# Shaping a minibinder against a SnoaL-like domain

A glycine marks this site on the target, a SnoaL-like domain-containing protein. It lies in a short loop between helices, with an isoleucine on one side and an aspartate on the other.

Target sequence: MSNNLDIIRSLYKAFAIGDIPAVLAVFSPDMHWTEAEGGPYGGVFIGPDAVLENVFMKLCGEWNGFAAVPREFVADGSTVVALGEYSGSYKATGKSFKAPFAHVWKFEDGKVVSFHQYTDTVVHQRPLQA

Starting minibinder, 81 residues: SSSRYRDEELIVRDPDGEEVWVRILAFRNKSGRYKLISAASEDPASREAVEEEMDGKEFDSFEELKAEVIEILRRHGYRLL

This is the structural model for those sequences.
């Protein structure tokens, strides 16, 4: 069983309790983080600081109870895929959502070098509409 | 860069006497003021209390932000060790 899978399991546990420094610590400095283009935060962000400012801070600041809960993992070589469900309420509208996700994590030397979000972007976007 | 945020661990005692760690993560905005990003904890009640009360607040220093977190926790029955 790959060390990479253990790292990803721990990453989701850290995110679940708000331990964002523990999440950022596993990223390579030049890692590429891709948010699904049609989603609220669509784009490619390079490195831990960009991910913090453009993704994690927005999730913490704009959503009540935002959660990304994995239910199963597939690991092969340097790739880990996490399958799960998002949930949360958008602060500005009070509207809630649930959407499935697949997260593709890629590793080099025990550090995350890329992340790619696949999700139902229409469902994730829906709460933002007044 | 890492100079734009700061984190610190606190150890507190919950109302039942159990030790709970809390990790503060704060971001320094362009005006030089600090805002809480998260108050990580395995204890959901402490995290919720801090994050809800701190929502929207800004502080002139990390030390002032930390002092407010400690005061919120104290009001909810936690004690800093």
């Amino acid at each position: 069983m790959s060390n990479n899978l253990d790292i990803i399991r721990s990453l989701y546990k850290a995110f679940a309790i708000g331990d964002i420094p523990a999440v950022l610590a596993v990223f390579s400095p030049d890692m590429h983080w891709t948010e699904a283009e049609g989603g609220p935060y669509g784009g490619v962000f390079i490195g831990p600081d960009a991910v913090l400012e453009n993704v994690f801070m927005k999730l913490c600041g704009e959503w009540n109870g935002f959660a990304a809960v994995p239910r199963e993992f597939v690991a092969d070589g340097s790739t880990v895929v996490a399958l799960g469900e998002y949930s949360g309420s958008y602060k500005a509208t009070g509207k809630s959502f649930k959407a499935p996700f697949a997260h593709v994590w890629k590793f080099e030397d025990g550090k995350v070098v890329s992340f790619h979000q696949y999700t139902d972007t229409v469902v994730h976007q829906r709460p933002l509409q007044a | 860069s890492s100079s734009r945020y700061r984190d610190e661990e606190l150890i507190v005692r919950d109302p039942d006497g159990e030790e709970v760690w809390v990790r503060i993560l704060a971001f320094r905005n362009k005006s030089g003021r600090y805002k809480l990003i998260s108050a990580a904890s395995e204890d959901p009640a402490s995290r919720e209390a801090v994050e809800e009360e701190m929502d929207g607040k800004e502080f002139d220093s990390f030390e002032e932000l930390k002092a407010e977190v400690i005061e919120i926790l104290r009001r909810h029955g936690y004690r800093l060790l």

The structures here are computed rather than measured, so every effect on binding is a prediction too. Each mutant is made from, and compared with, the best design so far, called the working design. Changes are always in the binder, and target residues are identified as such.

## Strand 3 and the target's glycine loop

The first mutant changes Ser38 to Pro in the binder's third strand, where the serine hydrogen-bonds to the backbone of target Gly18. Compared with the starting design, it is predicted to reduce affinity sharply, and no reliable bound arrangement emerges. Proline lacks the hydroxyl and tends to distort strands, either of which could be responsible. Ser38 stays.

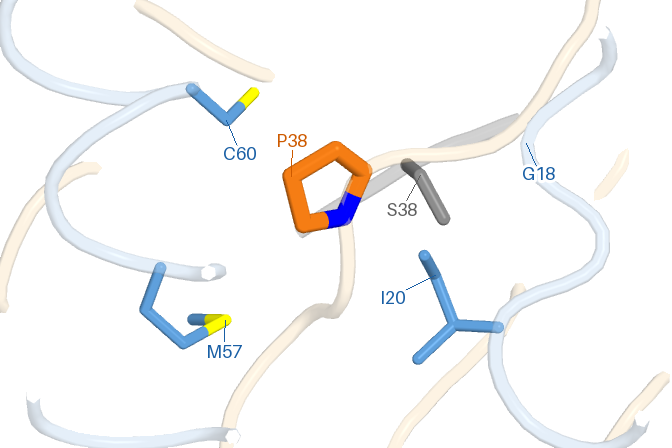
Ser38 to Pro, with the old side chain in gray, the new one in orange, and target Gly18, Ile20, Met57 and Cys60 in blue. These views use one predicted model apiece and draw its polar contacts as dashes; a bond that most other predictions lack is treated as absent in the text.

Along the same strand, Ala40 to Gly removes a methyl group from a residue resting against target Gly18 and Asp19. With this change applied, binding is expected to be enhanced. Gly40 forms a backbone-to-backbone hydrogen bond with target Gly18, and binder Leu25 gains contact with target Leu52. The methyl probably holds the two main chains apart. This mutant becomes the working design.

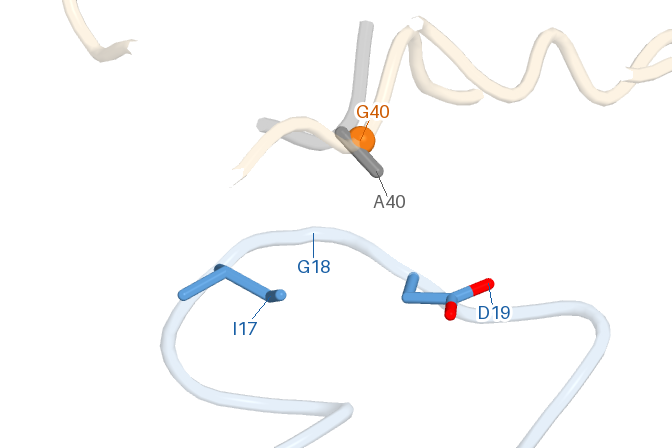
Ala40 to Gly beside target Ile17, Gly18 and Asp19.

## The sheet face and flanking loops

Asp55 to Ile alters a loop residue that forms a salt bridge with target Lys91 at the start but only grazes it in the working design. The prediction for this change is much weaker affinity, with no dependable placement on the target. So light a contact hardly explains the loss, though a branched, nonpolar side chain may suit the loop poorly. Asp55 is retained.

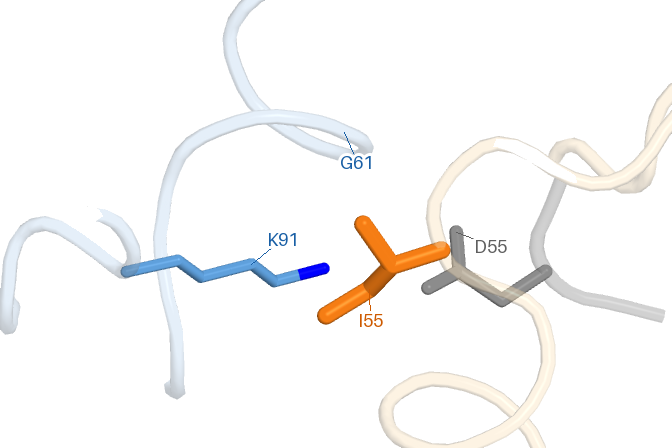
Asp55 to Ile with target Gly61 and Lys91.

The next mutant combines Phe27 to Val, Ala39 to Arg and Ser41 to Ala. Phe27, in strand 2, lies against target Leu52, Glu53 and Met57. Ala39 brushes target Gly18, and loop residue Ser41 shares a backbone hydrogen bond with target Ile17. The modelled interaction loses much of its strength, and the binder finds no convincing position. Losing the ring or adding a bulky charge near the glycine loop could each do harm, but the effects cannot be separated. None of the changes is kept.

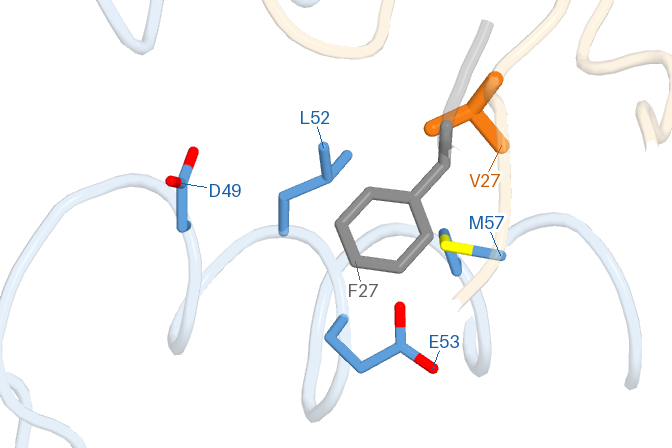
Phe27 to Val facing target Asp49, Leu52, Glu53 and Met57.

Asp7 to Glu, Arg23 to Ile and Phe27 to Ile come together. Asp7 in strand 1 and Arg23 in strand 2 both touch target Pro21, Arg23 forms a salt bridge with target Asp19, and Phe27 covers the helical patch just described. Carrying these changes, the binder is predicted to bind far worse. Glu7 and Ile23 keep their neighbors, but the salt bridge is gone and Ile27 reaches only target Met57. Binder Trp21 and Leu25 also lose contacts, while Ile37 and Glu42 gain some. Lost charge pairing and reduced coverage are plausible causes, and the mutant is set aside.

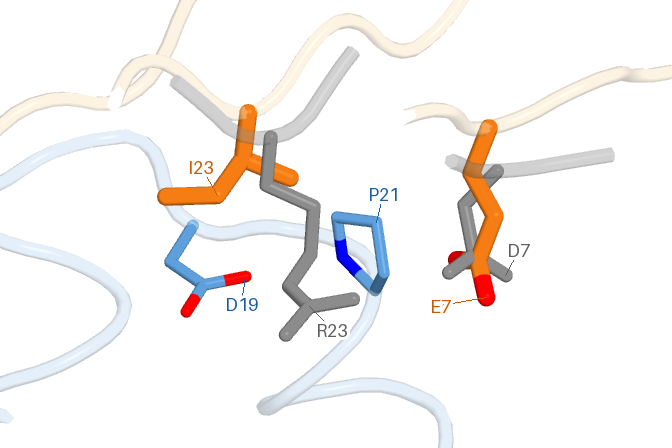
Arg23 to Ile and Asp7 to Glu near target Asp19 and Pro21.

Arg4 to Phe replaces a loop residue that leans on target Asp49 and forms a salt bridge with target Glu53. By prediction, it makes essentially no difference to binding. Phe4 only skims target Asp49, which suggests that this salt bridge contributes little. The working design keeps Arg4.

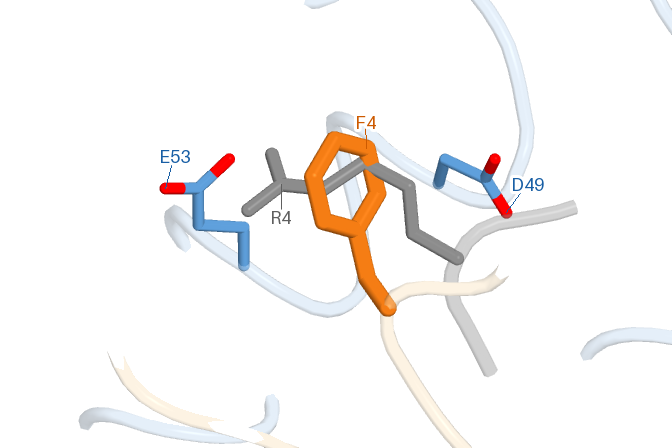
Arg4 to Phe with target Asp49 and Glu53.

Another mutant joins Asp7 to His, Asp14 to Ser and Ile37 to Val. Asp7 touches target Pro21, Asp14 in strand 1 has no lasting target contact, and Ile37 in strand 3 meets target Met57 and Cys60. The combination is predicted to enhance affinity. His7 still touches target Pro21, Ser14 stays out of contact, and Val37 keeps only target Met57. These contacts do not explain the gain, and no single change can take the credit. All three enter the working design.

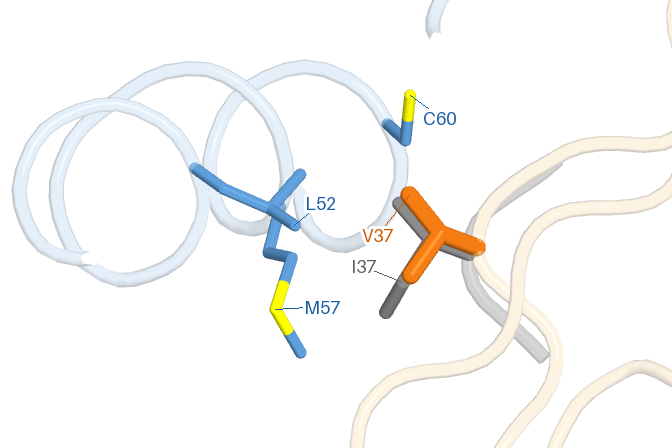
Ile37 to Val beside target Leu52, Met57 and Cys60.

## Helix 1 and strand 3

Glu51 to Asn changes a residue in the binder's first helix that has no stable contact with the target. With it applied, computed binding is maintained. Asn51 also makes no contact, while binder Arg47 loses its hydrogen bonds to the backbone of target Ala16 and Ile17, so those bonds may be dispensable. The change is not adopted.

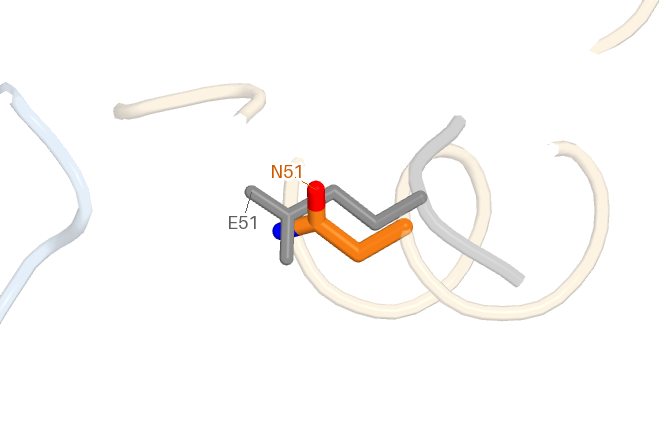
Glu51 to Asn, with no target residue close enough to draw.

Ser38 to Gln puts a longer polar side chain where serine bonds to the backbone of target Gly18. Here the predicted affinity weakens greatly. Gln38 presses against target Gly18 and Cys60 without making the hydrogen bond. Taken with the proline mutant, this suggests that the position needs a small hydrogen-bonding side chain. Ser38 remains.

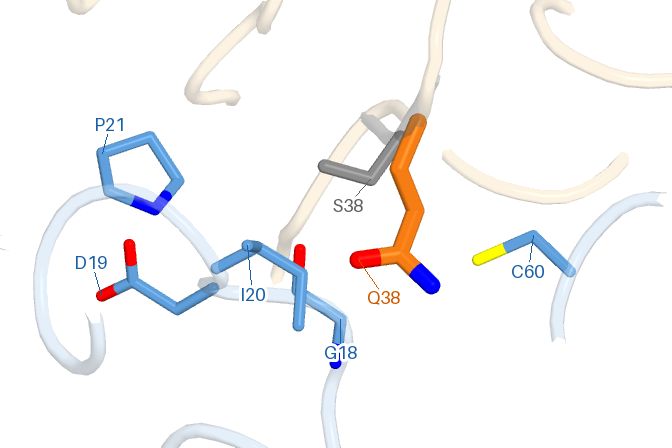
Ser38 to Gln among target Gly18, Asp19, Ile20, Pro21 and Cys60.

Lys35 to Glu reverses the charge of a strand 3 residue with no persistent target contact. The modelled interaction keeps about the strength of the working design. Glu35 just reaches target Met57, and with no charged partner in contact, its sign probably matters little. Lys35 stays.

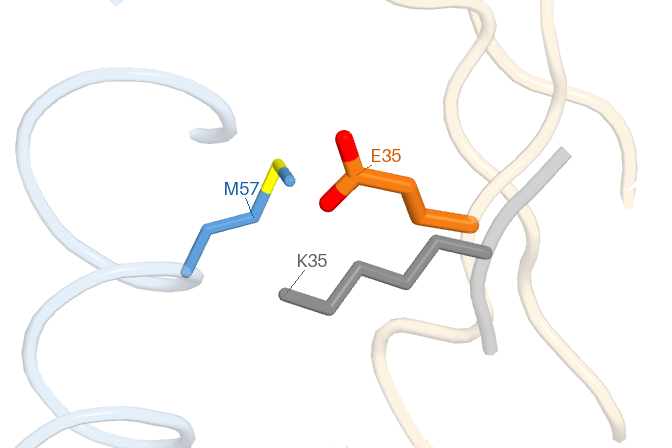
Lys35 to Glu near target Met57.

Ala39 to Leu enlarges a residue that lightly touches target Gly18. Carrying it, the binder is expected to bind like the working design. Leu39 merely brushes target Ile17 and Gly18, and binder Lys35 settles against target Met57. The larger side chain probably points away from the interface. It is not carried forward.

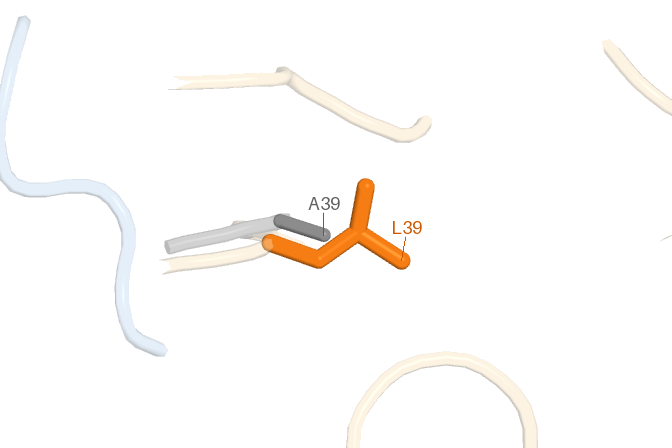
Ala39 to Leu, with no target residue near enough to be shown.

Gly40 to Ala restores the methyl where the binder's backbone bonds to target Gly18. This is predicted to impair binding severely. Ala40 rests on target Gly18 and Asp19 without the hydrogen bond. Binder Trp21 loses its packing against target Asp19, as does Arg23 against target Asp19 and Pro21. The reversal supports the idea that glycine lets the backbones meet, and Gly40 is kept.

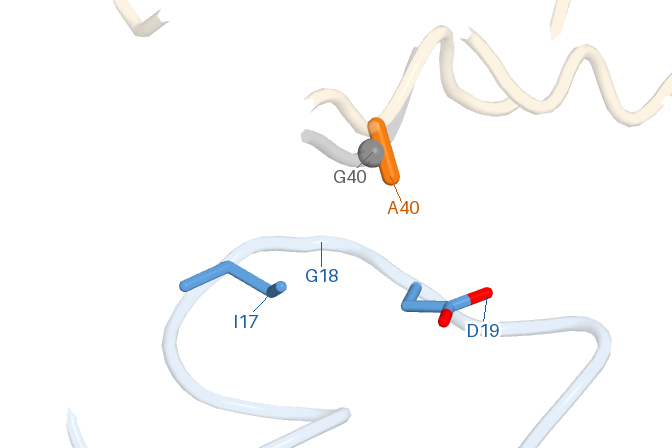
Gly40 to Ala at target Ile17, Gly18 and Asp19.

## Across the binder's sheet

His7 to Tyr, Arg23 to Asn and Phe27 to Tyr are tried together. His7 and Arg23 touch target Pro21, Arg23 pairs with target Asp19, and Phe27 covers target Leu52, Glu53 and Met57. Compared with the working design, this mutant is predicted to reduce affinity greatly. Tyr7 and Asn23 still meet target Pro21, Asn23 hydrogen-bonds to target Asp19, and Tyr27 keeps its patch while adding a hydrogen bond to target Glu53. The missing salt bridge is a reasonable suspect, although either tyrosine could contribute. All three changes are dropped.

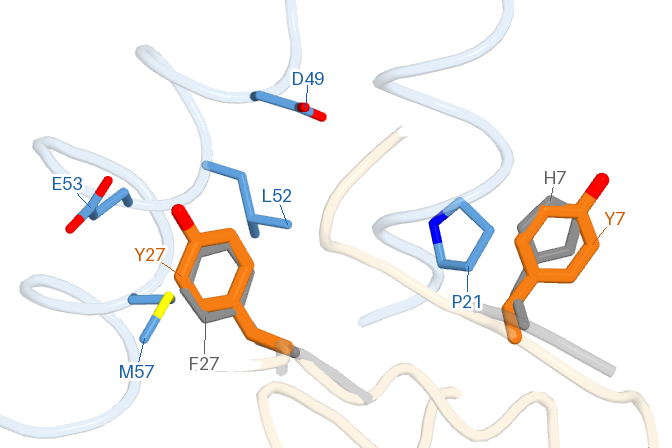
Phe27 to Tyr and His7 to Tyr with target Pro21, Asp49, Leu52, Glu53 and Met57.

Leu36 to Phe enlarges a strand 3 residue with no regular target contact. With this change applied, predicted binding is enhanced. Phe36 makes no lasting contact either, and binder Arg47 loses its hydrogen bond to target Ile17, so the contacts do not account for the gain. The ring may fill the binder's own core better and steady the strand. Phe36 joins the working design.

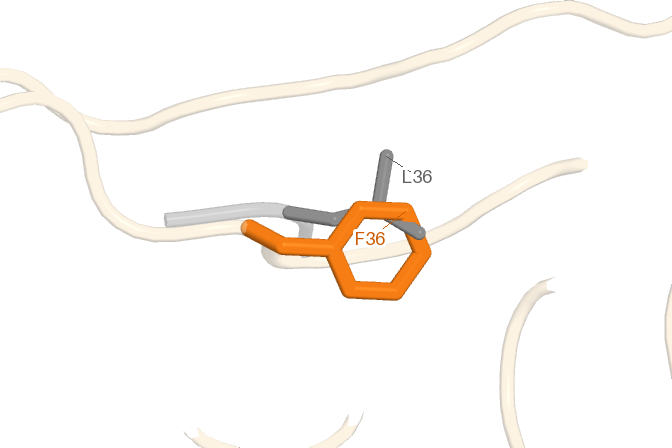
Leu36 to Phe, with no target residue within drawing range.

Arg6 to Glu reverses a charge in strand 1, at a position that does not consistently touch the target. The change leaves computed affinity about as it is. Glu6 is likewise out of contact, which probably explains the indifference. Arg6 is retained.

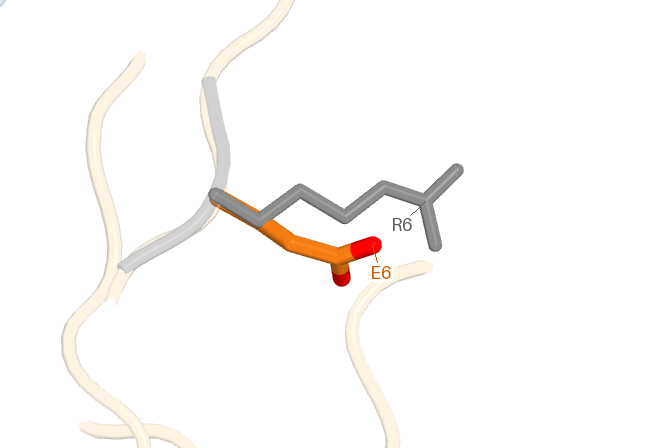
Arg6 to Glu, with no target residue close enough to appear.

Tyr5 to His, Leu25 to Phe and Glu42 to Ile form the next mutant. Tyr5 in strand 1 lies against target Leu24, Asp49 and Leu52, Leu25 in strand 2 meets target Ile20, Pro21 and Leu52, and loop residue Glu42 grazes target Ile17. The modelled interaction loses a great deal of strength. His5 keeps both leucine contacts and hydrogen-bonds to target Asp49, Phe25 adds target Leu24, and Ile42 has no steady partner. Binder Arg47 regains its bond to target Ile17. The contacts offer no clear cause, though Phe25 may crowd the patch or His5 cover it less well. The working design is unchanged.

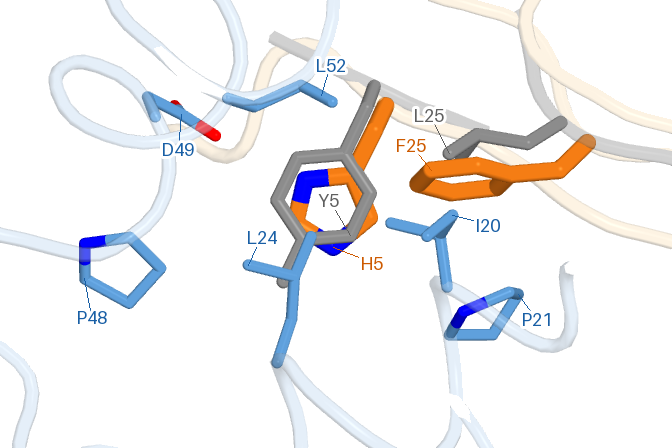
Leu25 to Phe and Tyr5 to His facing target Ile20, Pro21, Leu24, Pro48, Asp49 and Leu52.

## The whole interface

The best design carries Asp7 to His, Asp14 to Ser, Leu36 to Phe, Ile37 to Val and Ala40 to Gly. It is predicted to bind far better than the start, and its interface is modelled with confidence.

Final sequence: SSSRYRHEELIVRSPDGEEVWVRILAFRNKSGRYKFVSAGSEDPASREAVEEEMDGKEFDSFEELKAEVIEILRRHGYRLL

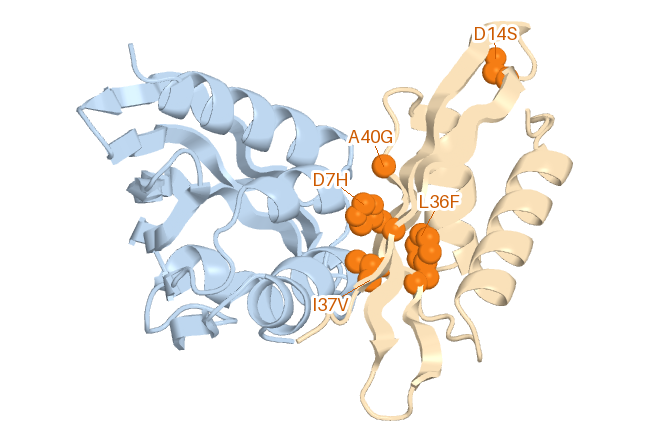
The final complex, with the target in pale blue, the binder in pale orange, and side chains that differ from the start as orange spheres.

The predictions favor a binder whose backbone comes close to target Ile17 and Gly18. The clearest preferences are glycine at binder position 40 and a small hydrogen-bonding serine at 38, with the backbone of Ser41 extending the pairing.

Across the sheet, they favor keeping Arg23 opposite target Asp19, and aromatic or nonpolar Tyr5, Leu25 and Phe27 over the target's helices, although these positions are varied only in combinations. Phe36 helps without direct contact, while His7, Ser14 and Val37 are supported only as a set. The single changes at binder positions 4, 6, 35, 39 and 51 matter little.

The predictions argue against even a methyl at binder position 40, proline or glutamine at 38, isoleucine in place of Asp55, and combinations that give up Arg23 or Phe27.